# Substitutions in a nanobody designed against the antitoxin EndoAI

The target was a Bacillota protein annotated as a CopG family transcriptional regulator, or antitoxin EndoAI, possibly represented here by a single domain.

Target sequence: MVTLEQKLQQEVIGSCEIAEKEYGCNMTRFLETINRFGIVRTAQEIFRKGRTSDCFNKLVEARVLELTMEATIVKAQYAELFTDEEVNYCYDLLCEKGYY

Starting nanobody sequence: QVQLVESGGGLVQAGGSLRLACIASGRTDSIKAMAWFRQAPGKEREFVAAIWLGDGRTYYGESVKGRFTISRDNAKNTVYLQMNRLKPEDTAVYFCAAKSLDIAIVRRPRTYQFWGQGTQVTVSS

The predicted pose of the binder on its target:
């Protein structure tokens, strides 16, 4: 019943909740966009604009990049939801920040 | 903690076939994917093929698509590369690689943590 897109969405939302509770992130607009358009369309718009997900830099500073949308998208189970170029964008960004 | 050993390389005439094998040992339960890369003298390492060991999804470089087939035998911790209709341009050292990280990217050498020593494939005209 749960689609692969829904699994990704649930994981990202869960990470956002941790980021709000533990690291003071404001994820309100990001979560509203996910609710309205779904995680895949939301992510693709962020990639198209060359941006990062909300609170990305604070999570870099806190050394908890595993909580970001970008770190979730690069996981193998979600590969069919994105193009290689979209996954590479996230991976390169994570490498720049020392996560990988 | 993972060792990879390639075999099956050699000299073959153009149009011929070879089958490479890569046997993994050590902490093989950590391996998520295995791949073949190749490198000709003076060139950068080129992606050839990859396979996810869990679900068997396969990926191919454009220059080998339709001619090469990657397959797995999880019980033997082995992946194979069947190379058909070989061309002189396929001449290279072929390297087996293994990935333990859960990263979707299969075509970039940097995403692979373990590498074999390579096996020479030479295709004569």
């Amino acid at each position: 019943m749960v689609t692969l897109e829904q699994k990704l969405q649930q994981e990202v939302i869960g990470s956002c909740e941790i980021a709000e509770k533990e690291y003071g992130c404001n994820m309100t607009r990001f979560l509203e966009t996910i609710n309205r358009f779904g995680i895949v369309r939301t992510a693709q718009e962020i990639f198209r604009k060359g941006r990062t997900s909300d609170c990305f830099n604070k999570l870099v500073e806190a050394r908890v990049l595993e909580l970001t949308m970008e770190a979730t998208i690069v996981k193998a189970q979600y590969a069919e939801l994105f193009t290689d170029e979209e996954v590479n964008y996230c991976y390169d960004l994570l490498c720049e920040k020392g996560y990988y | 903690q993972v060792q990879l050993v390639e075999s099956g390389g050699g000299l073959v005439q153009a149009g011929g076939s070879l089958r490479l094998a890569c046997i993994a040992s050590g902490r093989t339960d950590s391996i998520k994917a295995m791949a073949w890369f190749r490198q000709a003298p003076g060139k950068e390492r080129e992606f050839v093929a990859a396979i996810w060991l869990g679900d068997g999804r396969t990926y191919y470089g454009e220059s080998v698509k339709g001619r090469f087939t990657i397959s797995r035998d999880n019980a033997k911790n082995t992946v194979y590369l069947q190379m058909n209709r070989l061309k002189p341009e396929d001449t290279a050292v072929y390297f087996c690689a293994a990935k333990s990280l859960d990263i979707a990217i299969v075509r970039r050498p940097r995403t692979y943590q373990f590498w074999g020593q390579g096996t020479q494939v030479t295709v004569s005209s």

The target site comprised helical residues V74, A79, D84, V87, N88, Y91, D92 and C95, and loop residues K75, A76 and Y100. The nanobody, numbered sequentially, approached it mainly through CDR3. Each mutant was made from the best nanobody so far, called the template. All structures and binding effects described here were computed, and none is an experimental finding.

## R57F+D102L+R110K

Binder D102 lay against target K75 and hydrogen-bonded to the A76 backbone. Binder R57 grazed target A76 and A79, as binder R110 did target Y91. All told, R57F+D102L+R110K was predicted to bind far more weakly. No reliable complex emerged, and no single substitution could be blamed.

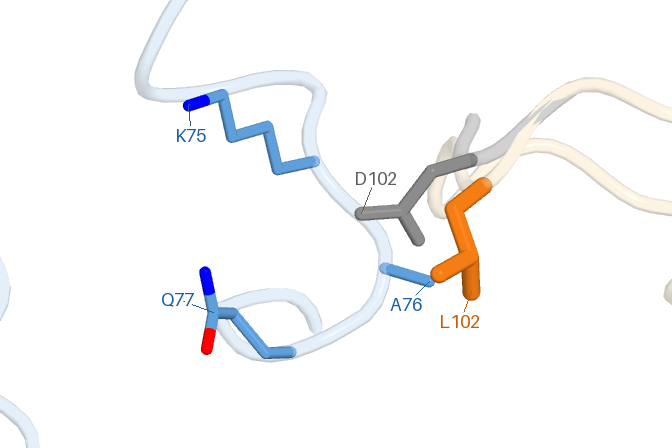
D102L beside target K75, A76 and Q77, with the old side chain gray, the new one orange and target residues blue. These views use one predicted model apiece and draw its polar contacts as dashes; the text goes by what most predictions agree on, which may be fewer bonds.

## A104P

Binder A104 touched target A79 and shared a backbone hydrogen bond with target V74. For A104P, computed binding strength shrank sharply. The mutant could not be placed with confidence. Proline lacks an amide hydrogen and restricts the backbone, so it probably disrupted that pairing.

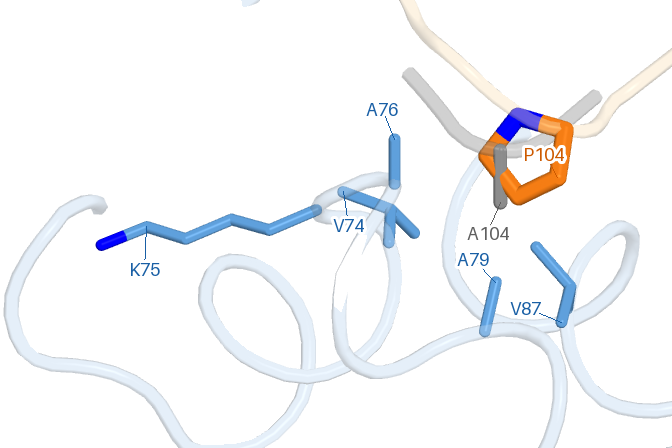
A104P beside target V74, A79 and V87.

## I105L

Binder I105 rested on target V87, N88 and Y91. Benchmarked against the template, I105L ranked about equally for predicted binding and was not retained. Leucine kept all these contacts, plausibly because it matches isoleucine in size and hydrophobicity.

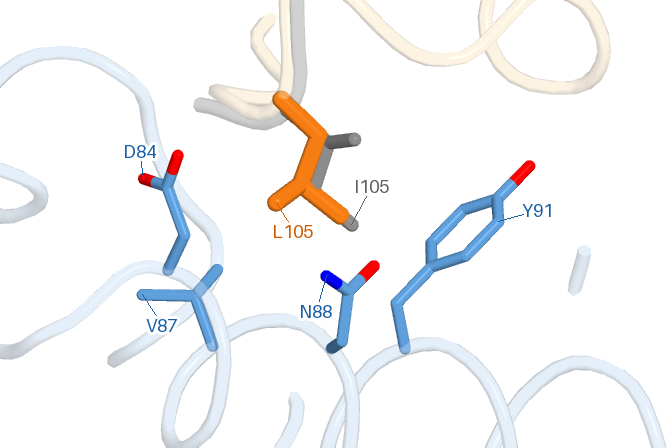
I105L beside target V87, N88 and Y91.

## I103Y

Binder I103 sat against the rings of target Y91 and Y100. Overall, I103Y was modelled as binding far more weakly. It found no convincing position, suggesting that the space beside these tyrosines could not accept a long, rigid ring with a polar tip.

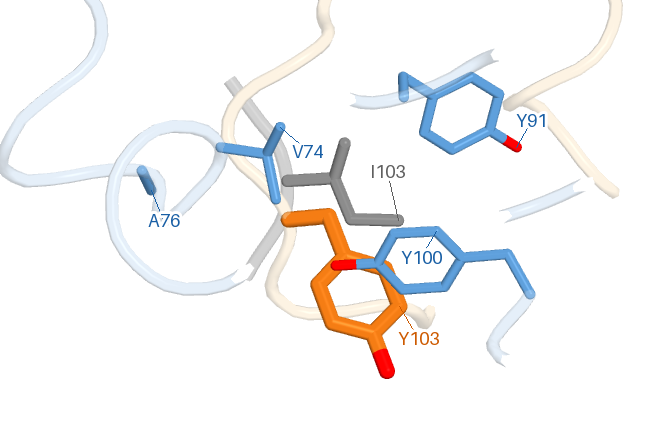
I103Y among target V74, Y91 and Y100.

## W52V

Binder W52, in CDR2, contacted target A76. For W52V, predicted binding strength persisted, and the template was kept. Valine made no lasting contact, but binder I103 reached target V74, and binder D102 now bonded to target A76 through its own backbone. The large indole therefore seemed dispensable.

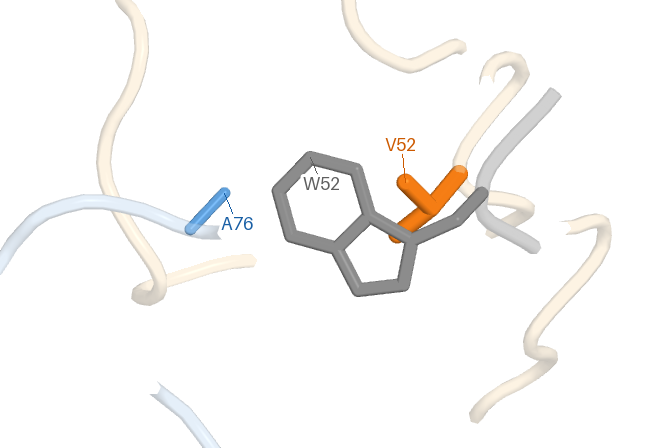
W52V near target A76.

## T111V

Binder T111 leaned on target Y91. Compared with the template, T111V ranked higher for predicted binding and replaced it. Valine kept the contact while exchanging a hydroxyl for a methyl, which probably suited the aromatic ring better. Binder I103 gained target V74, and binder D102 switched to a backbone-to-backbone bond with target A76, although both shifts had accompanied W52V without benefit.

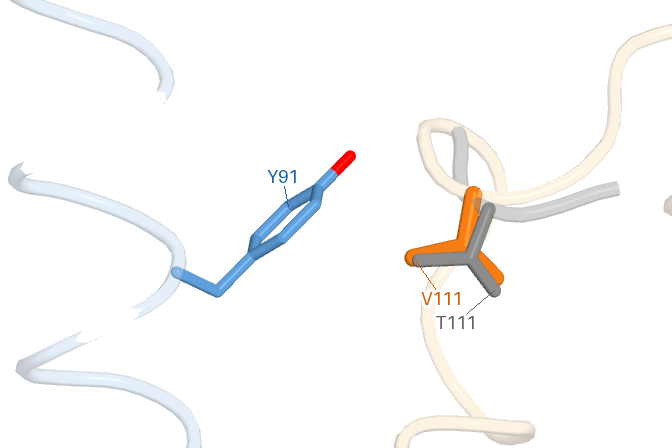
T111V beside target Y91.

## I105T

In the new template, binder I105 still covered target V87, N88 and Y91. All told, I105T was expected to bind far more weakly. No dependable arrangement was found. In this sequence context, the smaller, more polar threonine may have surrendered too much hydrophobic contact.

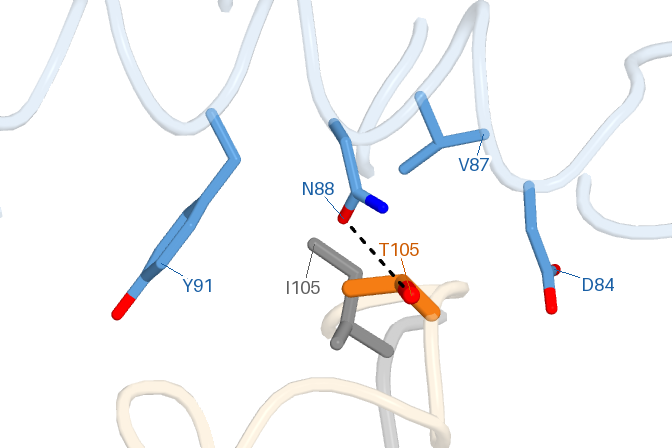
I105T near target D84, V87, N88 and Y91.

## S100G+L101F+I105T

Binder S100 had no stable partner, binder L101 touched target Y100, and binder I105 met target V87, N88 and Y91. For S100G+L101F+I105T, computed binding strength held roughly steady, leaving the template unchanged.

Phenylalanine kept the target Y100 contact, threonine touched target D84 and V87 and hydrogen-bonded to N88, and glycine remained unengaged. Binder R108 and R110 left target Y91, the latter also leaving target C95 and gaining a salt bridge to D92. Since I105T alone had been costly, one or both accompanying substitutions apparently compensated.

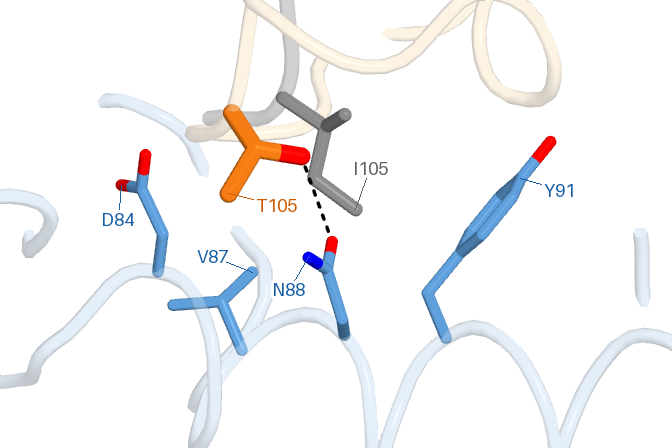
I105T in the triple mutant, with target D84, V87, N88 and Y91.

## I105G

I105G removed the binder side chain that lay across target V87, N88 and Y91. Against the template, the mutant ranked far lower for predicted binding. Glycine only brushed target D84 and V87. Despite some new packing nearby, binder R108 lost its hydrogen bond to target N88 and its contact with Y91. Lost bulk and a looser loop were likely causes.

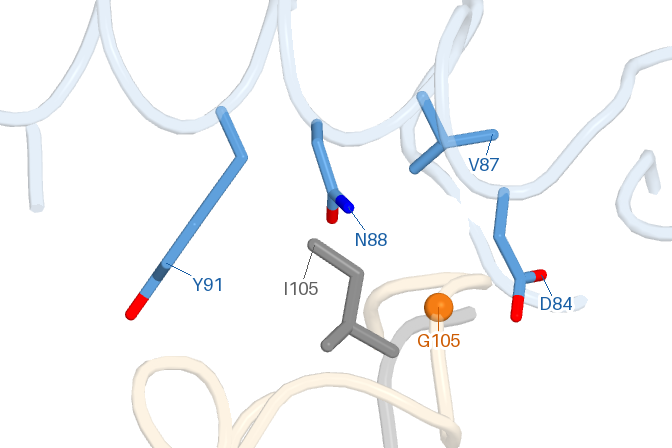
I105G near target D84, V87, N88 and Y91.

## A104L+R108M+R110M

Binder A104 adjoined target V74 and A79. Binder R108 hydrogen-bonded to target N88, touched Y91 and formed a salt bridge with D92, while binder R110 lay on target Y91 and C95. Taken together, A104L+R108M+R110M was predicted to bind far more weakly. No credible complex formed; crowding by leucine or the loss of positive charge could have been responsible.

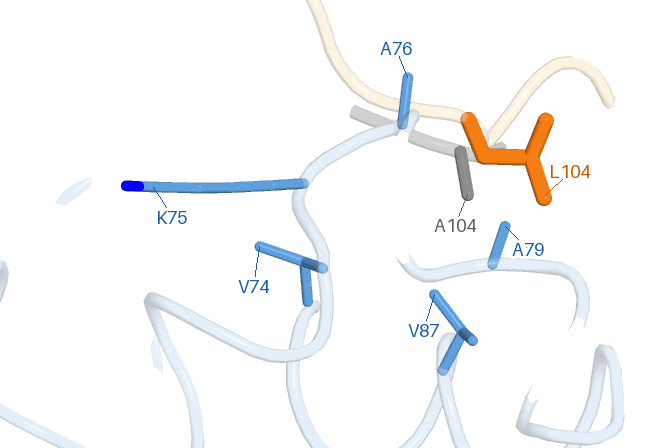
A104L beside target V74, A79 and V87.

## I103E+A104F+R107Y

Binder I103 contacted target V74, Y91 and Y100, binder A104 met target V74 and A79, and binder R107 skimmed target D84. For I103E+A104F+R107Y, modelled binding strength fell steeply. Its placement was uncertain. A charge among nonpolar groups and a ring in alanine's place were both plausible liabilities.

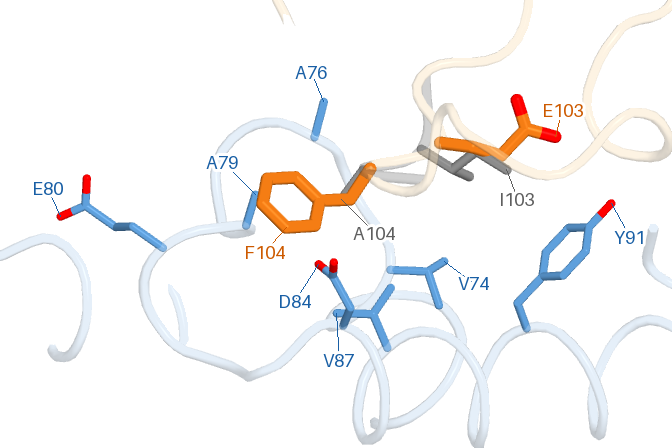
A104F and I103E laid onto the earlier design's pose, near target V74, A79, V87 and Y91.

## I103Y+R110M+V111I

Binder I103, R110 and V111 all touched target Y91; the first also reached target V74 and Y100, and the second target C95. Benchmarked against the template, I103Y+R110M+V111I ranked far lower for predicted binding. No contacts could be assigned reliably. I103Y, already damaging alone, may have been sufficient to cause the loss.

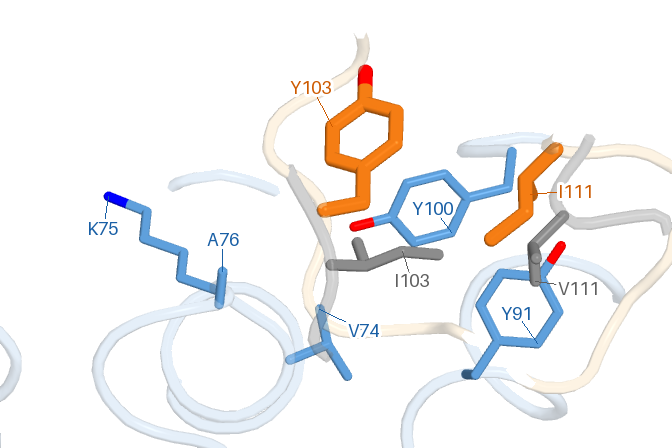
I103Y and V111I with target V74, Y91 and Y100.

## D102E

Binder D102 was joined to target A76 by a hydrogen bond between backbones. All told, D102E was predicted to bind much as the template did and was not adopted. The bond survived, as seemed reasonable for a main-chain interaction and a substitution that preserved charge.

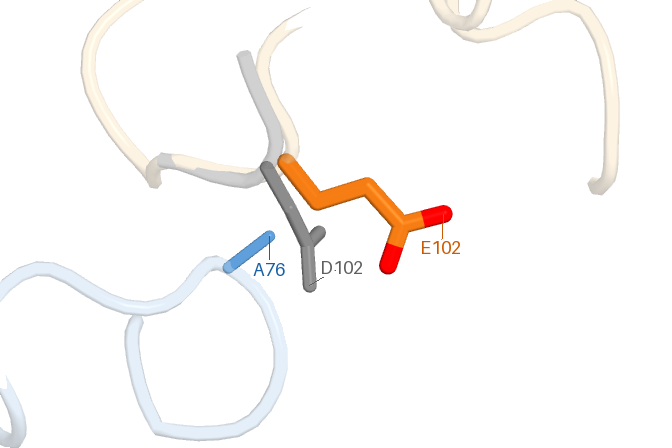
D102E beside target A76.

## L101W+I103V+A104I

Binder L101 touched target Y100, binder I103 met target V74, Y91 and Y100, and binder A104 adjoined target V74 and A79. For L101W+I103V+A104I, computed binding strength shrank greatly. No trustworthy complex was obtained. All three residues remained hydrophobic, suggesting that shape mattered in this stretch.

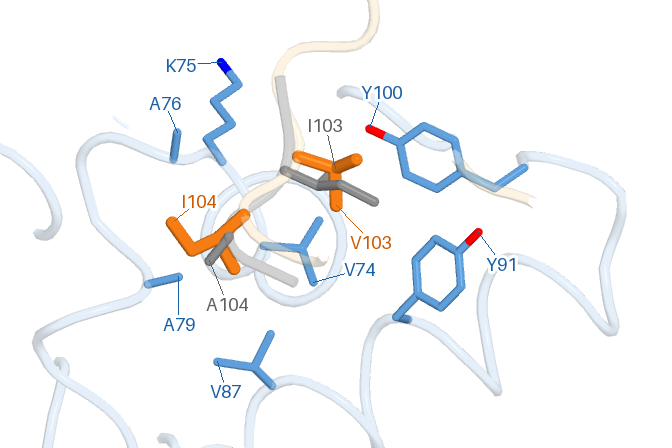
A104I and I103V among target V74, A79, Y91 and Y100.

## I105M

I105M replaced the binder isoleucine lying on target V87, N88 and Y91. Relative to the template, it ranked far lower for predicted binding. The mutant had no well-defined position. Since leucine had been tolerated earlier, methionine's longer, unbranched and more flexible chain may have fitted poorly.

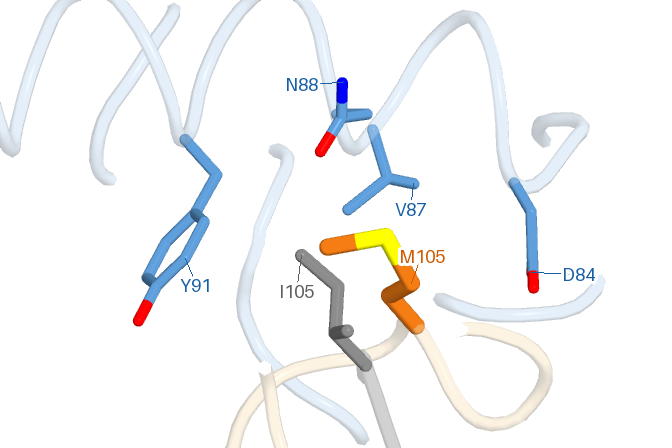
I105M near target V87, N88 and Y91.

## R110K

Binder R110 lay along target Y91 and C95. On balance, R110K was modelled as binding about as strongly, and the template stood. Lysine preserved both contacts, presumably because it also offers a long aliphatic stem ending in a positive charge.

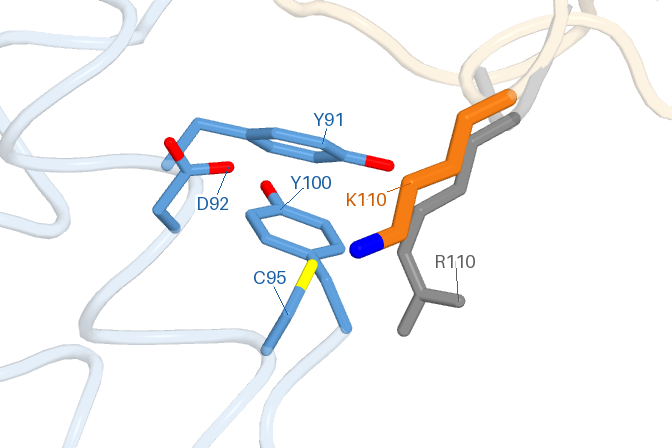
R110K beside target Y91, D92 and C95.

## I103M+A104I+R108Y

Binder I103 contacted target V74, Y91 and Y100; binder A104 met target V74 and A79; and binder R108 engaged target N88, Y91 and D92. For I103M+A104I+R108Y, predicted binding strength dropped sharply. The complex was left unresolved. Tyrosine could not reproduce arginine's salt bridge, but either of the other substitutions might also have spoiled the fit.

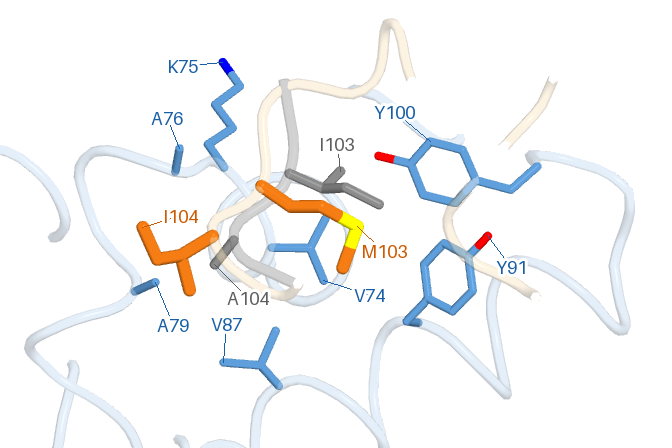
A104I and I103M among target V74, A79, Y91 and Y100.

## R107N+R110E+V111Q

Binder R107 grazed target D84, binder R110 touched target Y91 and C95, and binder V111 rested on target Y91. Set against the template, R107N+R110E+V111Q ranked far lower for computed binding. Asparagine and glutamate made no lasting contacts, glutamine hydrogen-bonded to target Y91, and binder I103 lost target V74. A more negative loop probably suited the acidic helix poorly, although lost hydrophobic packing could also have contributed.

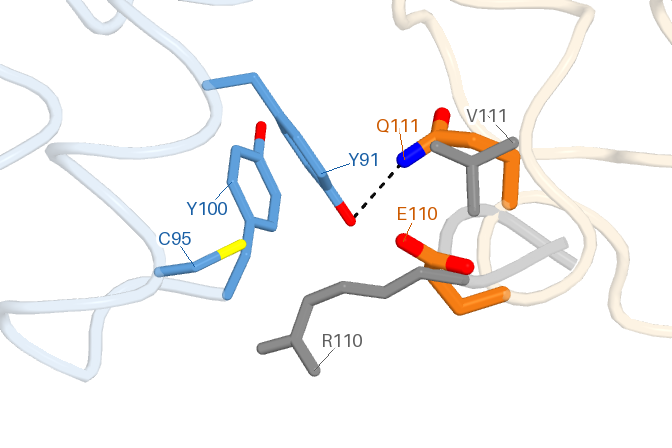
R110E and V111Q near target Y91, C95 and Y100.

## L101F+I105T+R110K

Binder L101 touched target Y100, binder I105 covered target V87, N88 and Y91, and binder R110 lay on target Y91 and C95. All told, L101F+I105T+R110K was predicted to bind more strongly and became the template.

Phenylalanine stayed against target Y100, while threonine touched target D84 and V87 and hydrogen-bonded to N88. Lysine kept arginine's contacts and added a salt bridge to target D92 and a backbone hydrogen bond to Y91. Binder A104 gained target V87 and binder D102 regained its original contacts, while binder R108 left target Y91.

Alone, I105T had been harmful and R110K neutral, so the gain could be assigned only to the combination. L101F was present in both mutants that tolerated threonine and may have helped accommodate it, but it was never tested separately.

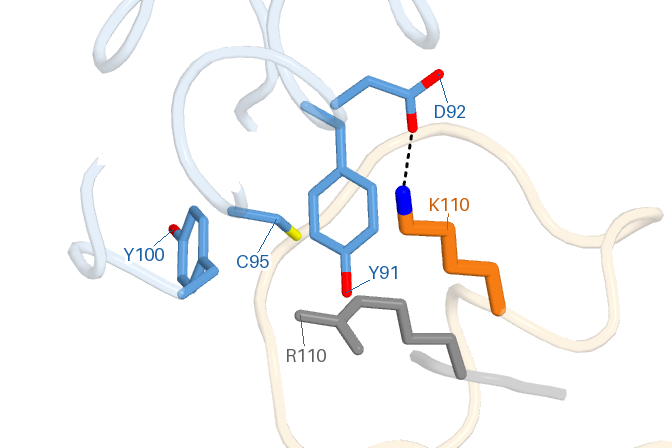
R110K in the triple mutant, with target Y91, D92 and C95.

## L101F+I105T+R110K+V111 from T111V

The best design combined T111V with L101F+I105T+R110K. It ranked far above the starting nanobody for predicted binding, and its interface was modelled with moderate confidence.

Final sequence: QVQLVESGGGLVQAGGSLRLACIASGRTDSIKAMAWFRQAPGKEREFVAAIWLGDGRTYYGESVKGRFTISRDNAKNTVYLQMNRLKPEDTAVYFCAAKSFDIATVRRPKVYQFWGQGTQVTVSS

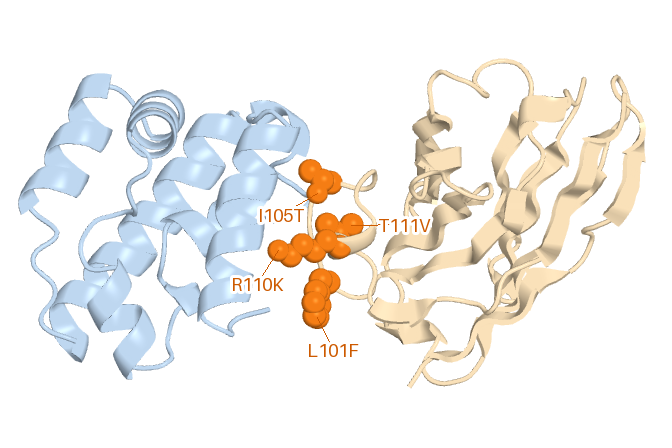
The final complex, with the target pale blue, the binder pale orange and side chains that differ from the start as orange spheres.

## What the target asked of a binder

The predictions favored a closely fitted CDR3 center, with binder I103 among target V74, Y91 and Y100, and a small binder A104 paired with the target V74 backbone. Every mutant altering either position fared far worse, although only I103Y and A104P were tested alone. On the flanks, the models preferred valine to threonine at binder position 111, against target Y91, and accepted leucine or phenylalanine at binder position 101, against target Y100.

Binder position 105 suited a branched hydrophobic side chain, or threonine bonded to target N88 in the combinations containing L101F. Facing target D92, the best design kept positive charge in binder R108 and K110. Binder position 102 accepted either acidic residue, and W52 appeared replaceable.

The predictions argued against glycine, methionine or an unaccompanied threonine at binder position 105. Less directly, through combined substitutions, they also discouraged enlarging binder A104 or stripping positive charge from the loop beside the target's acidic helix.